The starting design was a 92-residue minibinder directed at MraZ, the division/cell wall cluster transcriptional repressor from Mycoplasmatota.

Target sequence: MNNIYGQFNRNLDDRNRVILPVKIRDLLGTKFYITIGMNGVIELRSEKEFQKLTESLTYESNFDPLVRKLKRFWLGNSQEIELDSQNRFIIPKTYLDKAAIQKEVLLLGVGDIVEIWNPQVYQQYLDSISEEELLEAANAFASRQNAFK

Starting design: GLEELFDEAIRAAEQGDAEAAYRVFEEIYRRLEAGGPPENVRQQLEVIRQTLERVYLAGPDDEDYIPFNEATRKLLSLQFKVLQVLVNNWLQ

A model of the two together, with the target as the first chain:
């Protein structure tokens, strides 16, 4: 399936449920994983993408105690989610608290992963990034890709 | 040339002209796809495509619709600038 990009604004209902946008459901399926990422942002992964994460961490954790700490963090904070008949899912309260989400929810497609943000926190993040810094990062990334030709 | 198309796309995005931005993007897309672009270029093309589909093609009743307000215009302009950086590196 195609990757998903861009912002989708939603609201939590009284039971902390959010309706998953259809385009995101097409990416993730009706069963997927929720976790909190290294930057404190909620992440949604399809089963396939979650397997990639667990395989990478499991292989490296056999050789590195720091990677074993990362494995505990990501896998220990992960939960399987299943959509209800109205394409809604519950976001756990502990995740909402960590993400500072009260009612408004921003779902952000970044390819094969979907992030969940407080919209105002995301806007502050965007405001903190200078255009010059972002374009410099893009140039460095592109230069690394060209070197492998 | 392609540099002129990028300048035109960026200007159209900043001015809020979704139709012009879409039209110029389609021409950029056509030229780049013919050359077999690398993954980072292909991903950025899809990012821009999905933004334009939502600001220009989606109607207000569509769940995909986003308004082409000042924040979205700045976002689209930046998306084109990032694409230009990636393309310039690819075609050097």
């Amino acid at each position: 399936m195609n990757n998903i990009y861009g912002q989708f604004n939603r609201n939590l209902d009284d039971r902390n449920r959010v309706i998953l946008p259809v385009k995101i459901r097409d990416l993730l399926g009706t069963k997927f994983y929720i976790t909190i990422g290294m930057n404190g942002v909620i992440e949604l992964r399809s089963e396939k993408e979650f397997q990639k994460l667990t395989e990478s961490l499991t292989y490296e954790s056999n050789f590195d105690p720091l990677v074993r700490k990362l494995k505990r963090f990501w896998l220990g904070n992960s939960q399987e989610i299943e959509l209800d008949s109205q394409n809604r899912f519950i976001i756990p309260k502990t995740y909402l608290d960590k993400a500072a989400i009260q009612k408004e929810v921003l779902l952000l497609g970044v390819g094969d992963i979907v992030e969940i943000w407080n919209p105002q926190v995301y806007q502050q993040y965007l405001d903190s990034i200078s255009e010059e810094e972002l374009l410099e990062a893009a140039n460095a990334f592109a230069s690394r890709q060209n070197a492998f030709k | 040339g392609l540099e002129e198309l990028f300048d035109e796309a960026i200007r159209a995005a900043e001015q809020g002209d979704a139709e012009a931005a879409y039209r110029v993007f389609e021409e950029i897309y056509r030229r780049l796809e013919a050359g077999g672009p690398p993954e980072n270029v292909r991903q950025q093309l899809e990012v821009i495509r999905q933004t334009l589909e939502r600001v220009y093609l989606a109607g207000p009743d569509d769940e995909d619709y986003i308004p082409f307000n000042e924040a979205t215009r700045k976002l689209l302009s930046l998306q084109f600038k990032v694409l230009q950086v990636l393309v310039n590196n690819w075609l050097q």

Binder helix 3 lay along the target's Tyr5, Gln7 and Phe8, the following loop met the target's Arg10, Val22 and Lys23, and helix 4 ran along the target helix from Glu131 to Asn146. All structures and binding outcomes here were predicted by computer, and none was measured. Each variant carried two substitutions in the binder and was compared with the running best, initially the starting design.

## Variant 1: positions 50 and 85

Arginine went in place of Gln50, which had hydrogen-bonded to the backbone of target Asn3 and Tyr5, and tyrosine in place of Val85, which had rested on target Ala138 and Asn139. What the pair did to predicted binding was weaken it. The variant could not be placed reliably, so its contacts were unknown. Either larger side chain may have crowded the interface.

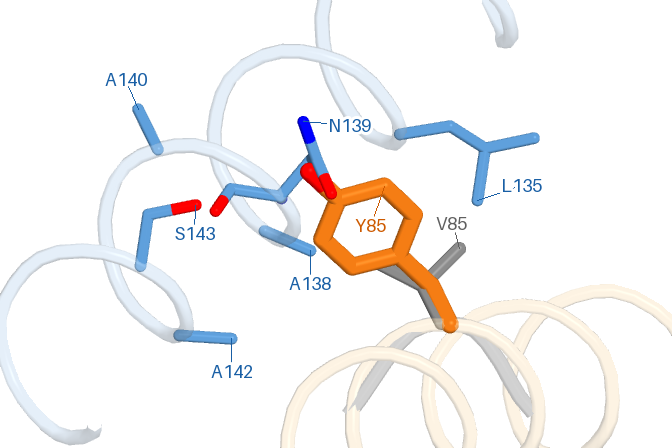
Tyrosine in place of Val85, overlaid on the earlier pose near target Ala138, Asn139 and Ala142, with the old side chain gray, the new one orange and target residues blue. Here and below, any dashes link polar atoms that lie close in one sampled model; the text follows the consensus of the predictions, so the two can differ.

## Variant 2: positions 71 and 86

Helix 4 received glutamine in place of Ala71, which had no lasting contact, and phenylalanine in place of Leu86, which had grazed target Ala138 and Ala142. With these introduced, predicted binding improved greatly. Gln71 only brushed target Gln123, while Phe86 settled against target Ala138, Phe141 and Ala142. Small alanines leave room for a ring, so added nonpolar burial plausibly contributed. This became the running best.

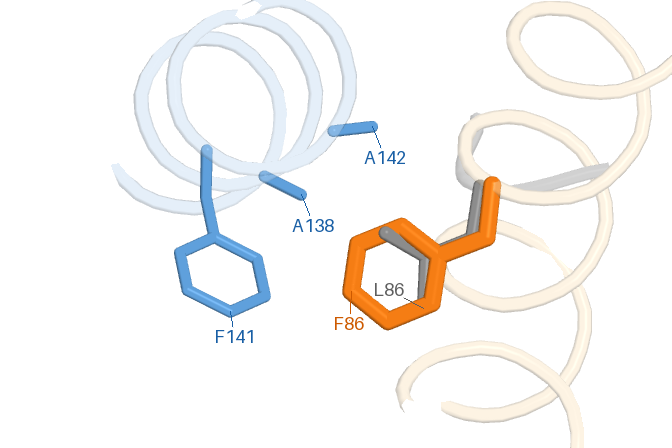
Phenylalanine in place of Leu86, with target Ala138, Phe141 and Ala142.

## Variant 3: positions 46 and 63

This variant had aspartate in place of Glu46, which had leaned on target Tyr5, and lysine in place of Glu63, which had formed a salt bridge with target Arg10 and touched Pro21 and Val22. The predicted binding outlook was strongly negative. Asp46 still met the tyrosine, but Lys63 put a positive charge beside the arginine, and the binder's salt bridges to target Lys23 disappeared. Repulsion probably unsettled the loop, although binder Asp64 took over the bridge to Arg10.

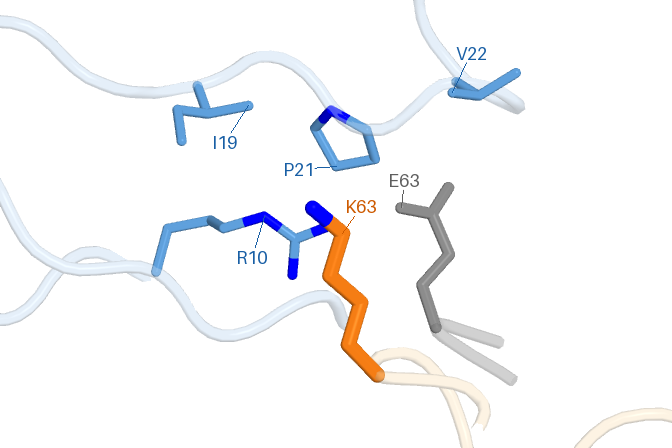
Lysine in place of Glu63, with target Arg10, Pro21 and Val22.

## Variant 4: positions 54 and 86

Next came glutamine in place of Arg54, which had bonded to the backbone of target Gln7 and lain against Phe8, and leucine in place of Phe86, which had covered target Ala138, Phe141 and Ala142. Together they left predicted binding about the same. Gln54 kept the backbone bond, and Leu86 reached only Ala138. New hydrogen bonds from binder Asn40 to target Gln145 and binder Gln50 to target Lys23 may have offset the losses. The running best stood.

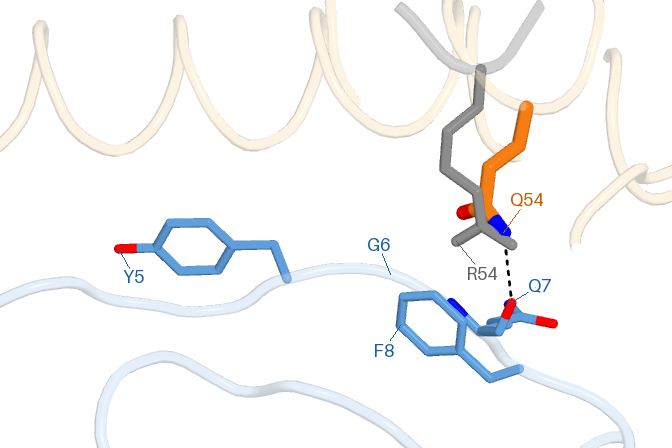
Glutamine in place of Arg54, with target Tyr5, Gly6, Gln7 and Phe8.

## Variant 5: positions 54 and 89

Consider glutamine in place of Arg54 again, now with histidine in place of Asn89, which had touched target Ala142 and hydrogen-bonded to Ser143 and Asn146. Relative to the running best, predicted affinity was raised. His89 bonded to target Asn139 and lay against Ala142 and Ser143, a partly polar patch that could suit a polar ring. Gln54 held the target's Gln7 backbone, and binder Gln50 again turned toward target Lys23. Both substitutions were carried forward.

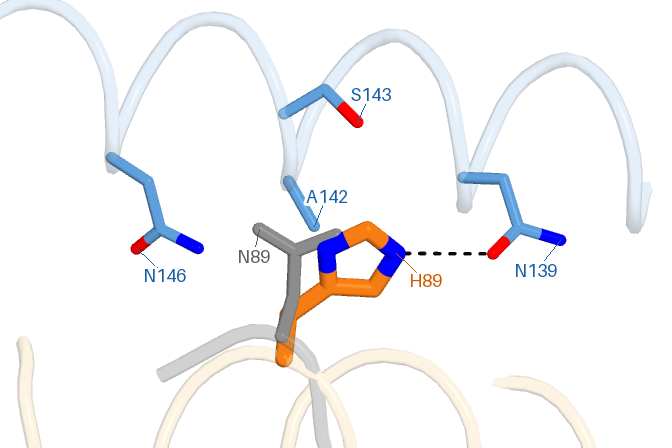
Histidine in place of Asn89, with target Asn139, Ala142, Ser143 and Asn146.

## Variant 6: positions 36 and 82

Aspartate went in place of Gly36, a loop residue without lasting target contact, and isoleucine in place of Val82, which had sat against target Leu134 and Ala138. What this did to computed binding was leave it essentially as it was. Asp36 found no partner, and Ile82 touched only Ala138, so the extra methyl group apparently added little. Neither was kept.

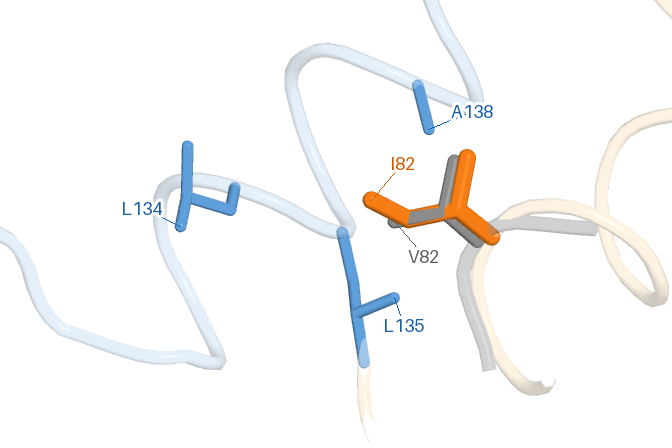
Isoleucine in place of Val82, with target Leu134, Leu135 and Ala138.

## Variant 7: positions 64 and 78

The binder received glutamine in place of Asp64, which had touched target Phe8 and paired with Arg10, and isoleucine in place of Leu78, which had contacted target Glu131 and Leu134. Once these were introduced, predicted binding weakened. Neutral Gln64 gave up the salt bridge, Ile78 no longer reached Glu131, and binder Val82 lost target Leu134. Either the missing charge or the looser helix packing could have been responsible.

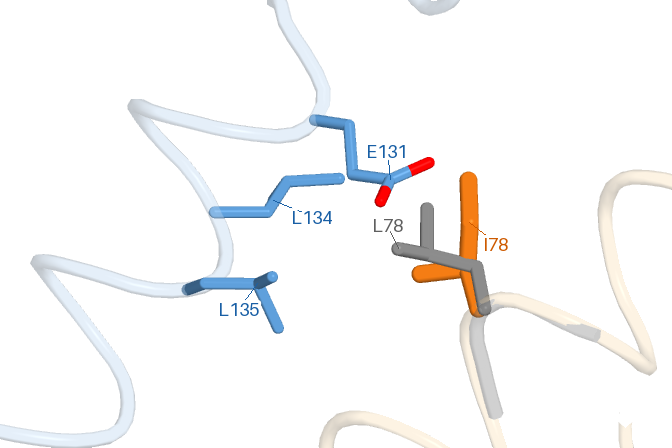
Isoleucine in place of Leu78, with target Glu131, Leu134 and Leu135.

## Variant 8: positions 63 and 71

Here serine stood in place of Glu63, a salt-bridge partner of target Arg10, and phenylalanine in place of Gln71, which by now rested on target Gln123. The computed outlook for binding was negative. Ser63 held the arginine only through a backbone hydrogen bond, while Phe71 touched target Gln123 and Leu126. The ring's added contact seemingly could not repay the lost charge pair.

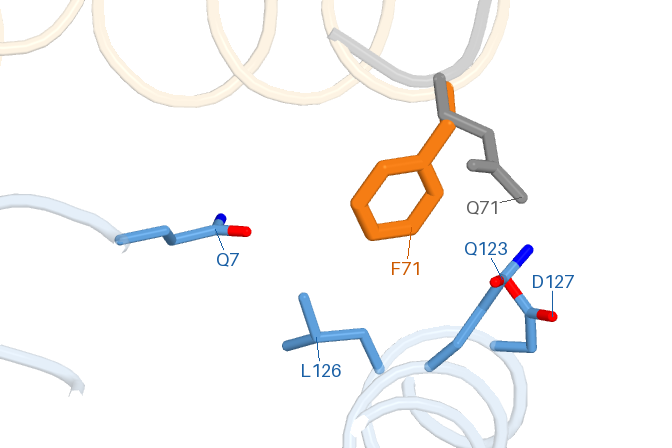
Phenylalanine in place of Gln71, with target Gln123, Leu126 and Asp127.

## Variant 9: positions 40 and 72

The next pair was tyrosine in place of Asn40, which had touched target Phe141, and asparagine in place of Thr72, which had no steady partner. They helped predicted binding. Tyr40 spread across target Phe141, Ala142 and Gln145 and hydrogen-bonded to Asn146, as befits a ring with a polar tip. Asn72 formed a hydrogen bond with target Gln7. Either could have supplied the gain, and both entered the running best.

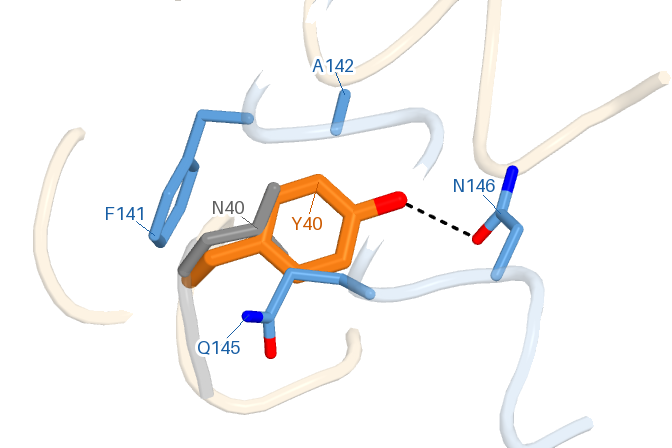
Tyrosine in place of Asn40, with target Phe141, Ala142, Gln145 and Asn146.

## Variant 10: positions 85 and 86

Consider glycine in place of Val85, which had lain on target Ala138 and Asn139, and leucine in place of Phe86, which had spanned target Ala138, Phe141 and Ala142. Predicted affinity fell far below that of the running best. Gly85 made no steady contact, and Leu86 retained only Ala138. Because Leu86 had been tolerated in variant 4, suspicion fell on glycine, which both removes a side chain and tends to destabilize helices.

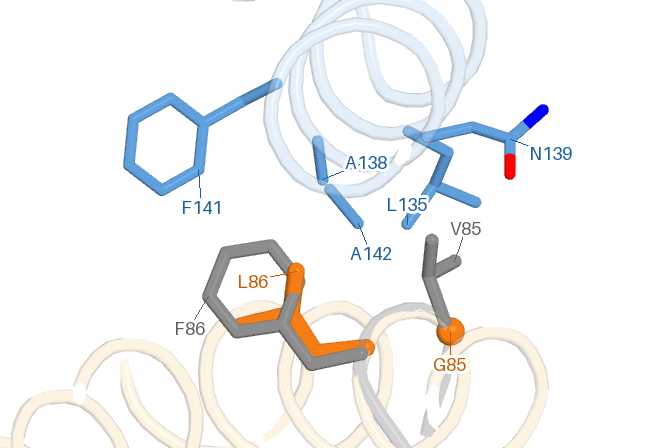
Glycine in place of Val85 and leucine in place of Phe86, with target Ala138, Asn139, Phe141 and Ala142.

## Variant 11: positions 75 and 89

Alanine went in place of Leu75, which had skimmed target Gln7 and Leu126, and aspartate in place of His89, which had engaged target Asn139, Ala142, Ser143 and Asn146. What they did to modelled binding was weaken it sharply. Ala75 lost touch with the target, and Asp89 kept only Ala142 and Asn146. Binder Ile66 and Val82 also lost contacts, so the smaller side chains may have left the surrounding interface less well supported.

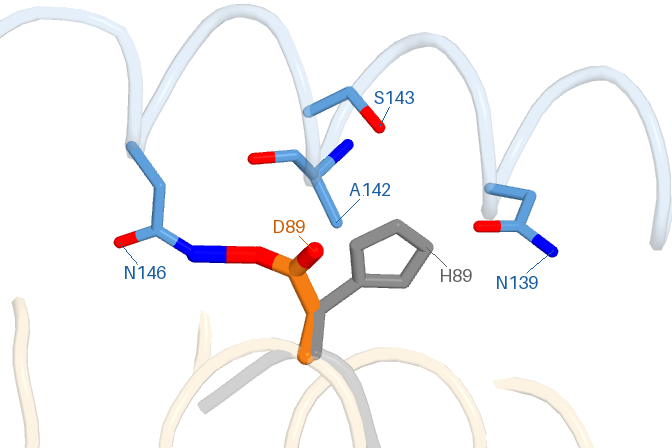
Aspartate in place of His89, with target Asn139, Ala142, Ser143 and Asn146.

## Variant 12: positions 43 and 92

This variant had glutamate in place of Gln43, which had just reached target Asn3 and Tyr5, and serine in place of Gln92, the unengaged final residue. With both introduced, predicted binding stayed about the same. Glu43 touched the same residues just as lightly, and Ser92 remained free, consistent with both lying outside the main interface. Neither was kept.

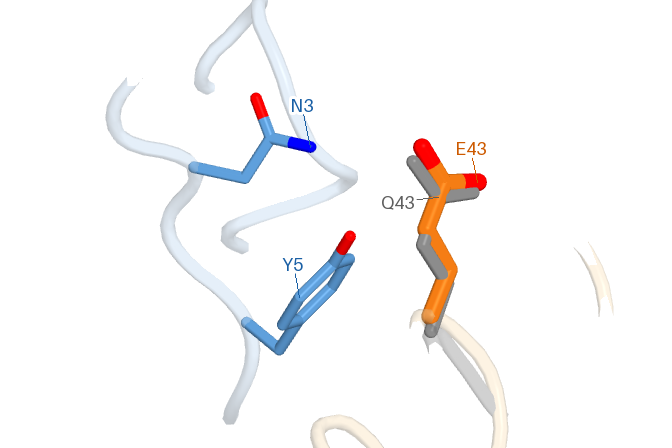
Glutamate in place of Gln43, with target Asn3 and Tyr5.

## Variant 13: positions 50 and 86

Glutamate went in place of Gln50, which had lain on target Tyr5 and bonded to Lys23, and methionine in place of Phe86, the ring over target Ala138, Phe141 and Ala142. The predicted binding outlook was unfavorable. Glu50 gained a salt bridge with Lys23, but Met86 touched only Phe141. Thinner packing may have outweighed the new bridge, or the charge itself may have been costly to remove from water.

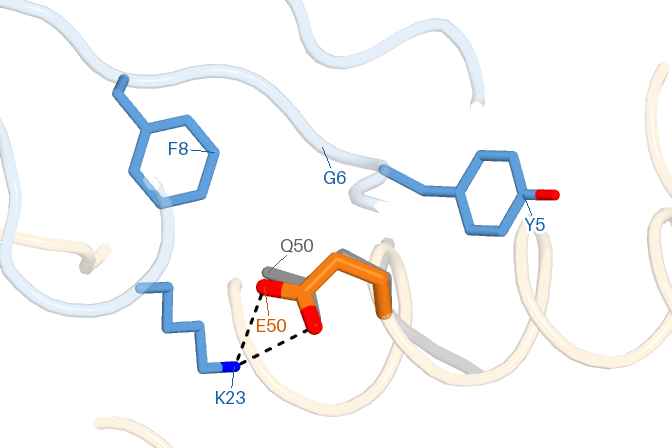
Glutamate in place of Gln50, with target Tyr5, Phe8 and Lys23.

## Variant 14: positions 54 and 71

Two starting residues returned: arginine in place of Gln54, which had bonded to the target's Gln7 backbone, and alanine in place of Gln71, which had come to rest on target Gln123 and Leu126. This hurt predicted binding. Arg54 added contacts with target Tyr5, Gly6 and Phe8, but binder Gln50 let go of target Lys23, and Ala71 scarcely reached Gln123. Those losses may have mattered more than the arginine's reach.

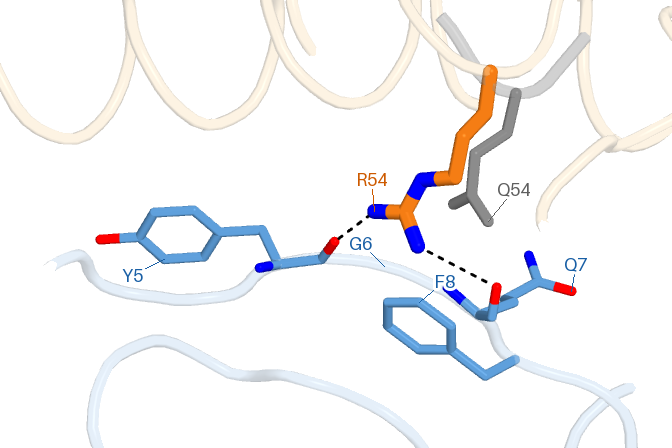
Arginine in place of Gln54, with target Tyr5, Gly6, Gln7 and Phe8.

## Variant 15: positions 46 and 78

Consider leucine in place of Glu46, a neighbor of target Tyr5, and phenylalanine in place of Leu78, which had packed against target Glu131 and Leu134. Relative to the running best, computed affinity was lowered. Both new residues kept the same partners, and binder Gln43 even gained hydrogen bonds to target Asn3 and Tyr5. The contacts did not explain the decline.

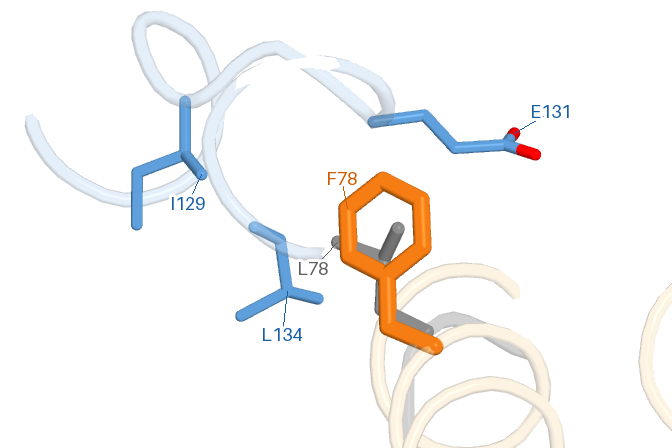
Phenylalanine in place of Leu78, with target Ile129, Glu131 and Leu134.

## Variant 16: positions 47 and 78

Tyrosine went in place of Val47, which had touched target Tyr5, and valine in place of Leu78, which had bridged target Glu131 and Leu134. What the pair did to predicted binding was reduce it. Tyr47 found no additional partner, and both Val78 and binder Val82 lost target Leu134. Like isoleucine earlier, valine may have had the wrong shape for this site.

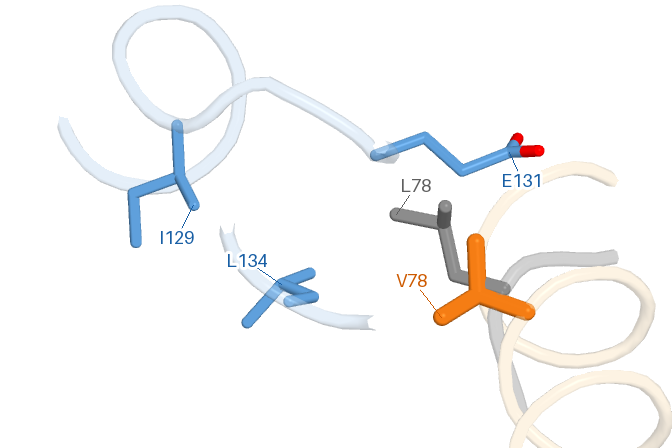
Valine in place of Leu78, with target Ile129, Glu131 and Leu134.

## Variant 17: positions 43 and 72

The binder received leucine in place of Gln43, lightly touching target Asn3 and Tyr5, and aspartate in place of Asn72, which had hydrogen-bonded to target Gln7. With these introduced, predicted binding weakened greatly. Leu43 remained peripheral, while Asp72 had no steady contact. Aspartate lacks asparagine's hydrogen-bond donor and adds a charge, making it the likelier cause, though it was not tested alone.

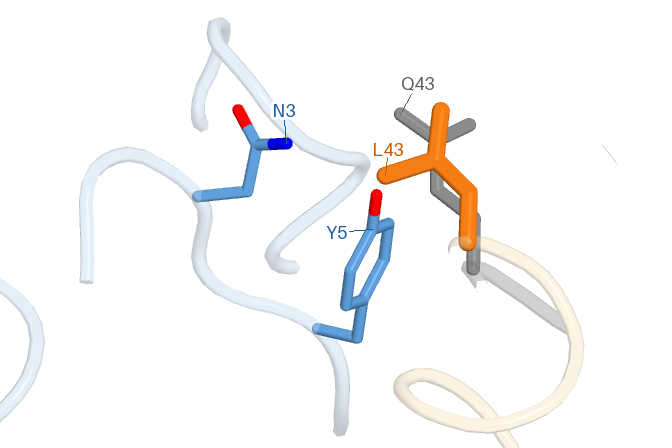
Leucine in place of Gln43, with target Asn3 and Tyr5.

## What the predictions favored

The best design overall was variant 9, carrying Tyr40, Gln54, Gln71, Asn72, Phe86 and His89. Its interface was modelled with confidence, and its predicted binding was far better than the starting design's.

Final design: GLEELFDEAIRAAEQGDAEAAYRVFEEIYRRLEAGGPPEYVRQQLEVIRQTLEQVYLAGPDDEDYIPFNEQNRKLLSLQFKVLQVFVNHWLQ

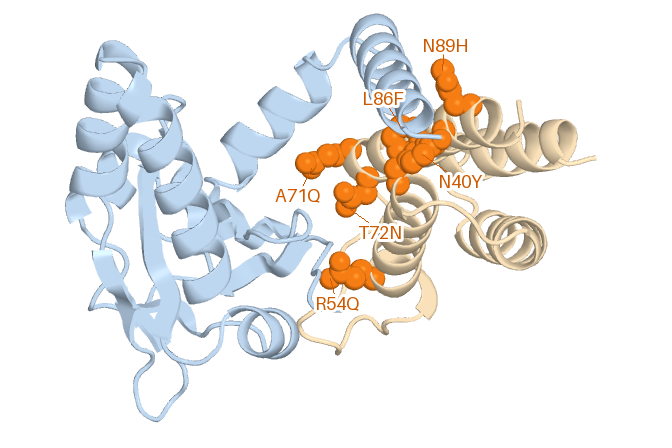
The whole final complex, with the target pale blue, the binder pale orange and side chains that differ from the start shown as orange spheres.

Because substitutions came in pairs, individual preferences remained inferences. Along the target helix from Glu131 to Asn146, the predictions favored closely fitted nonpolar side chains at binder Leu78, Val82 and Val85, with Lys81 pairing with target Glu131. They favored rings at binder Tyr40, Phe86 and His89 around target Phe141 and Ala142.

Elsewhere they favored neutral amides: binder Gln50 toward target Lys23, Gln54 and Asn72 toward target Gln7, and Gln71 against target Gln123 and Leu126. Binder Glu46 and Val47 covered target Tyr5, and target Arg10 was best met by acids at binder positions 63 and 64.

The predictions argued against removing or reversing those loop charges, replacing binder Leu78, putting glycine or tyrosine at binder position 85, or putting aspartate at 72 or 89.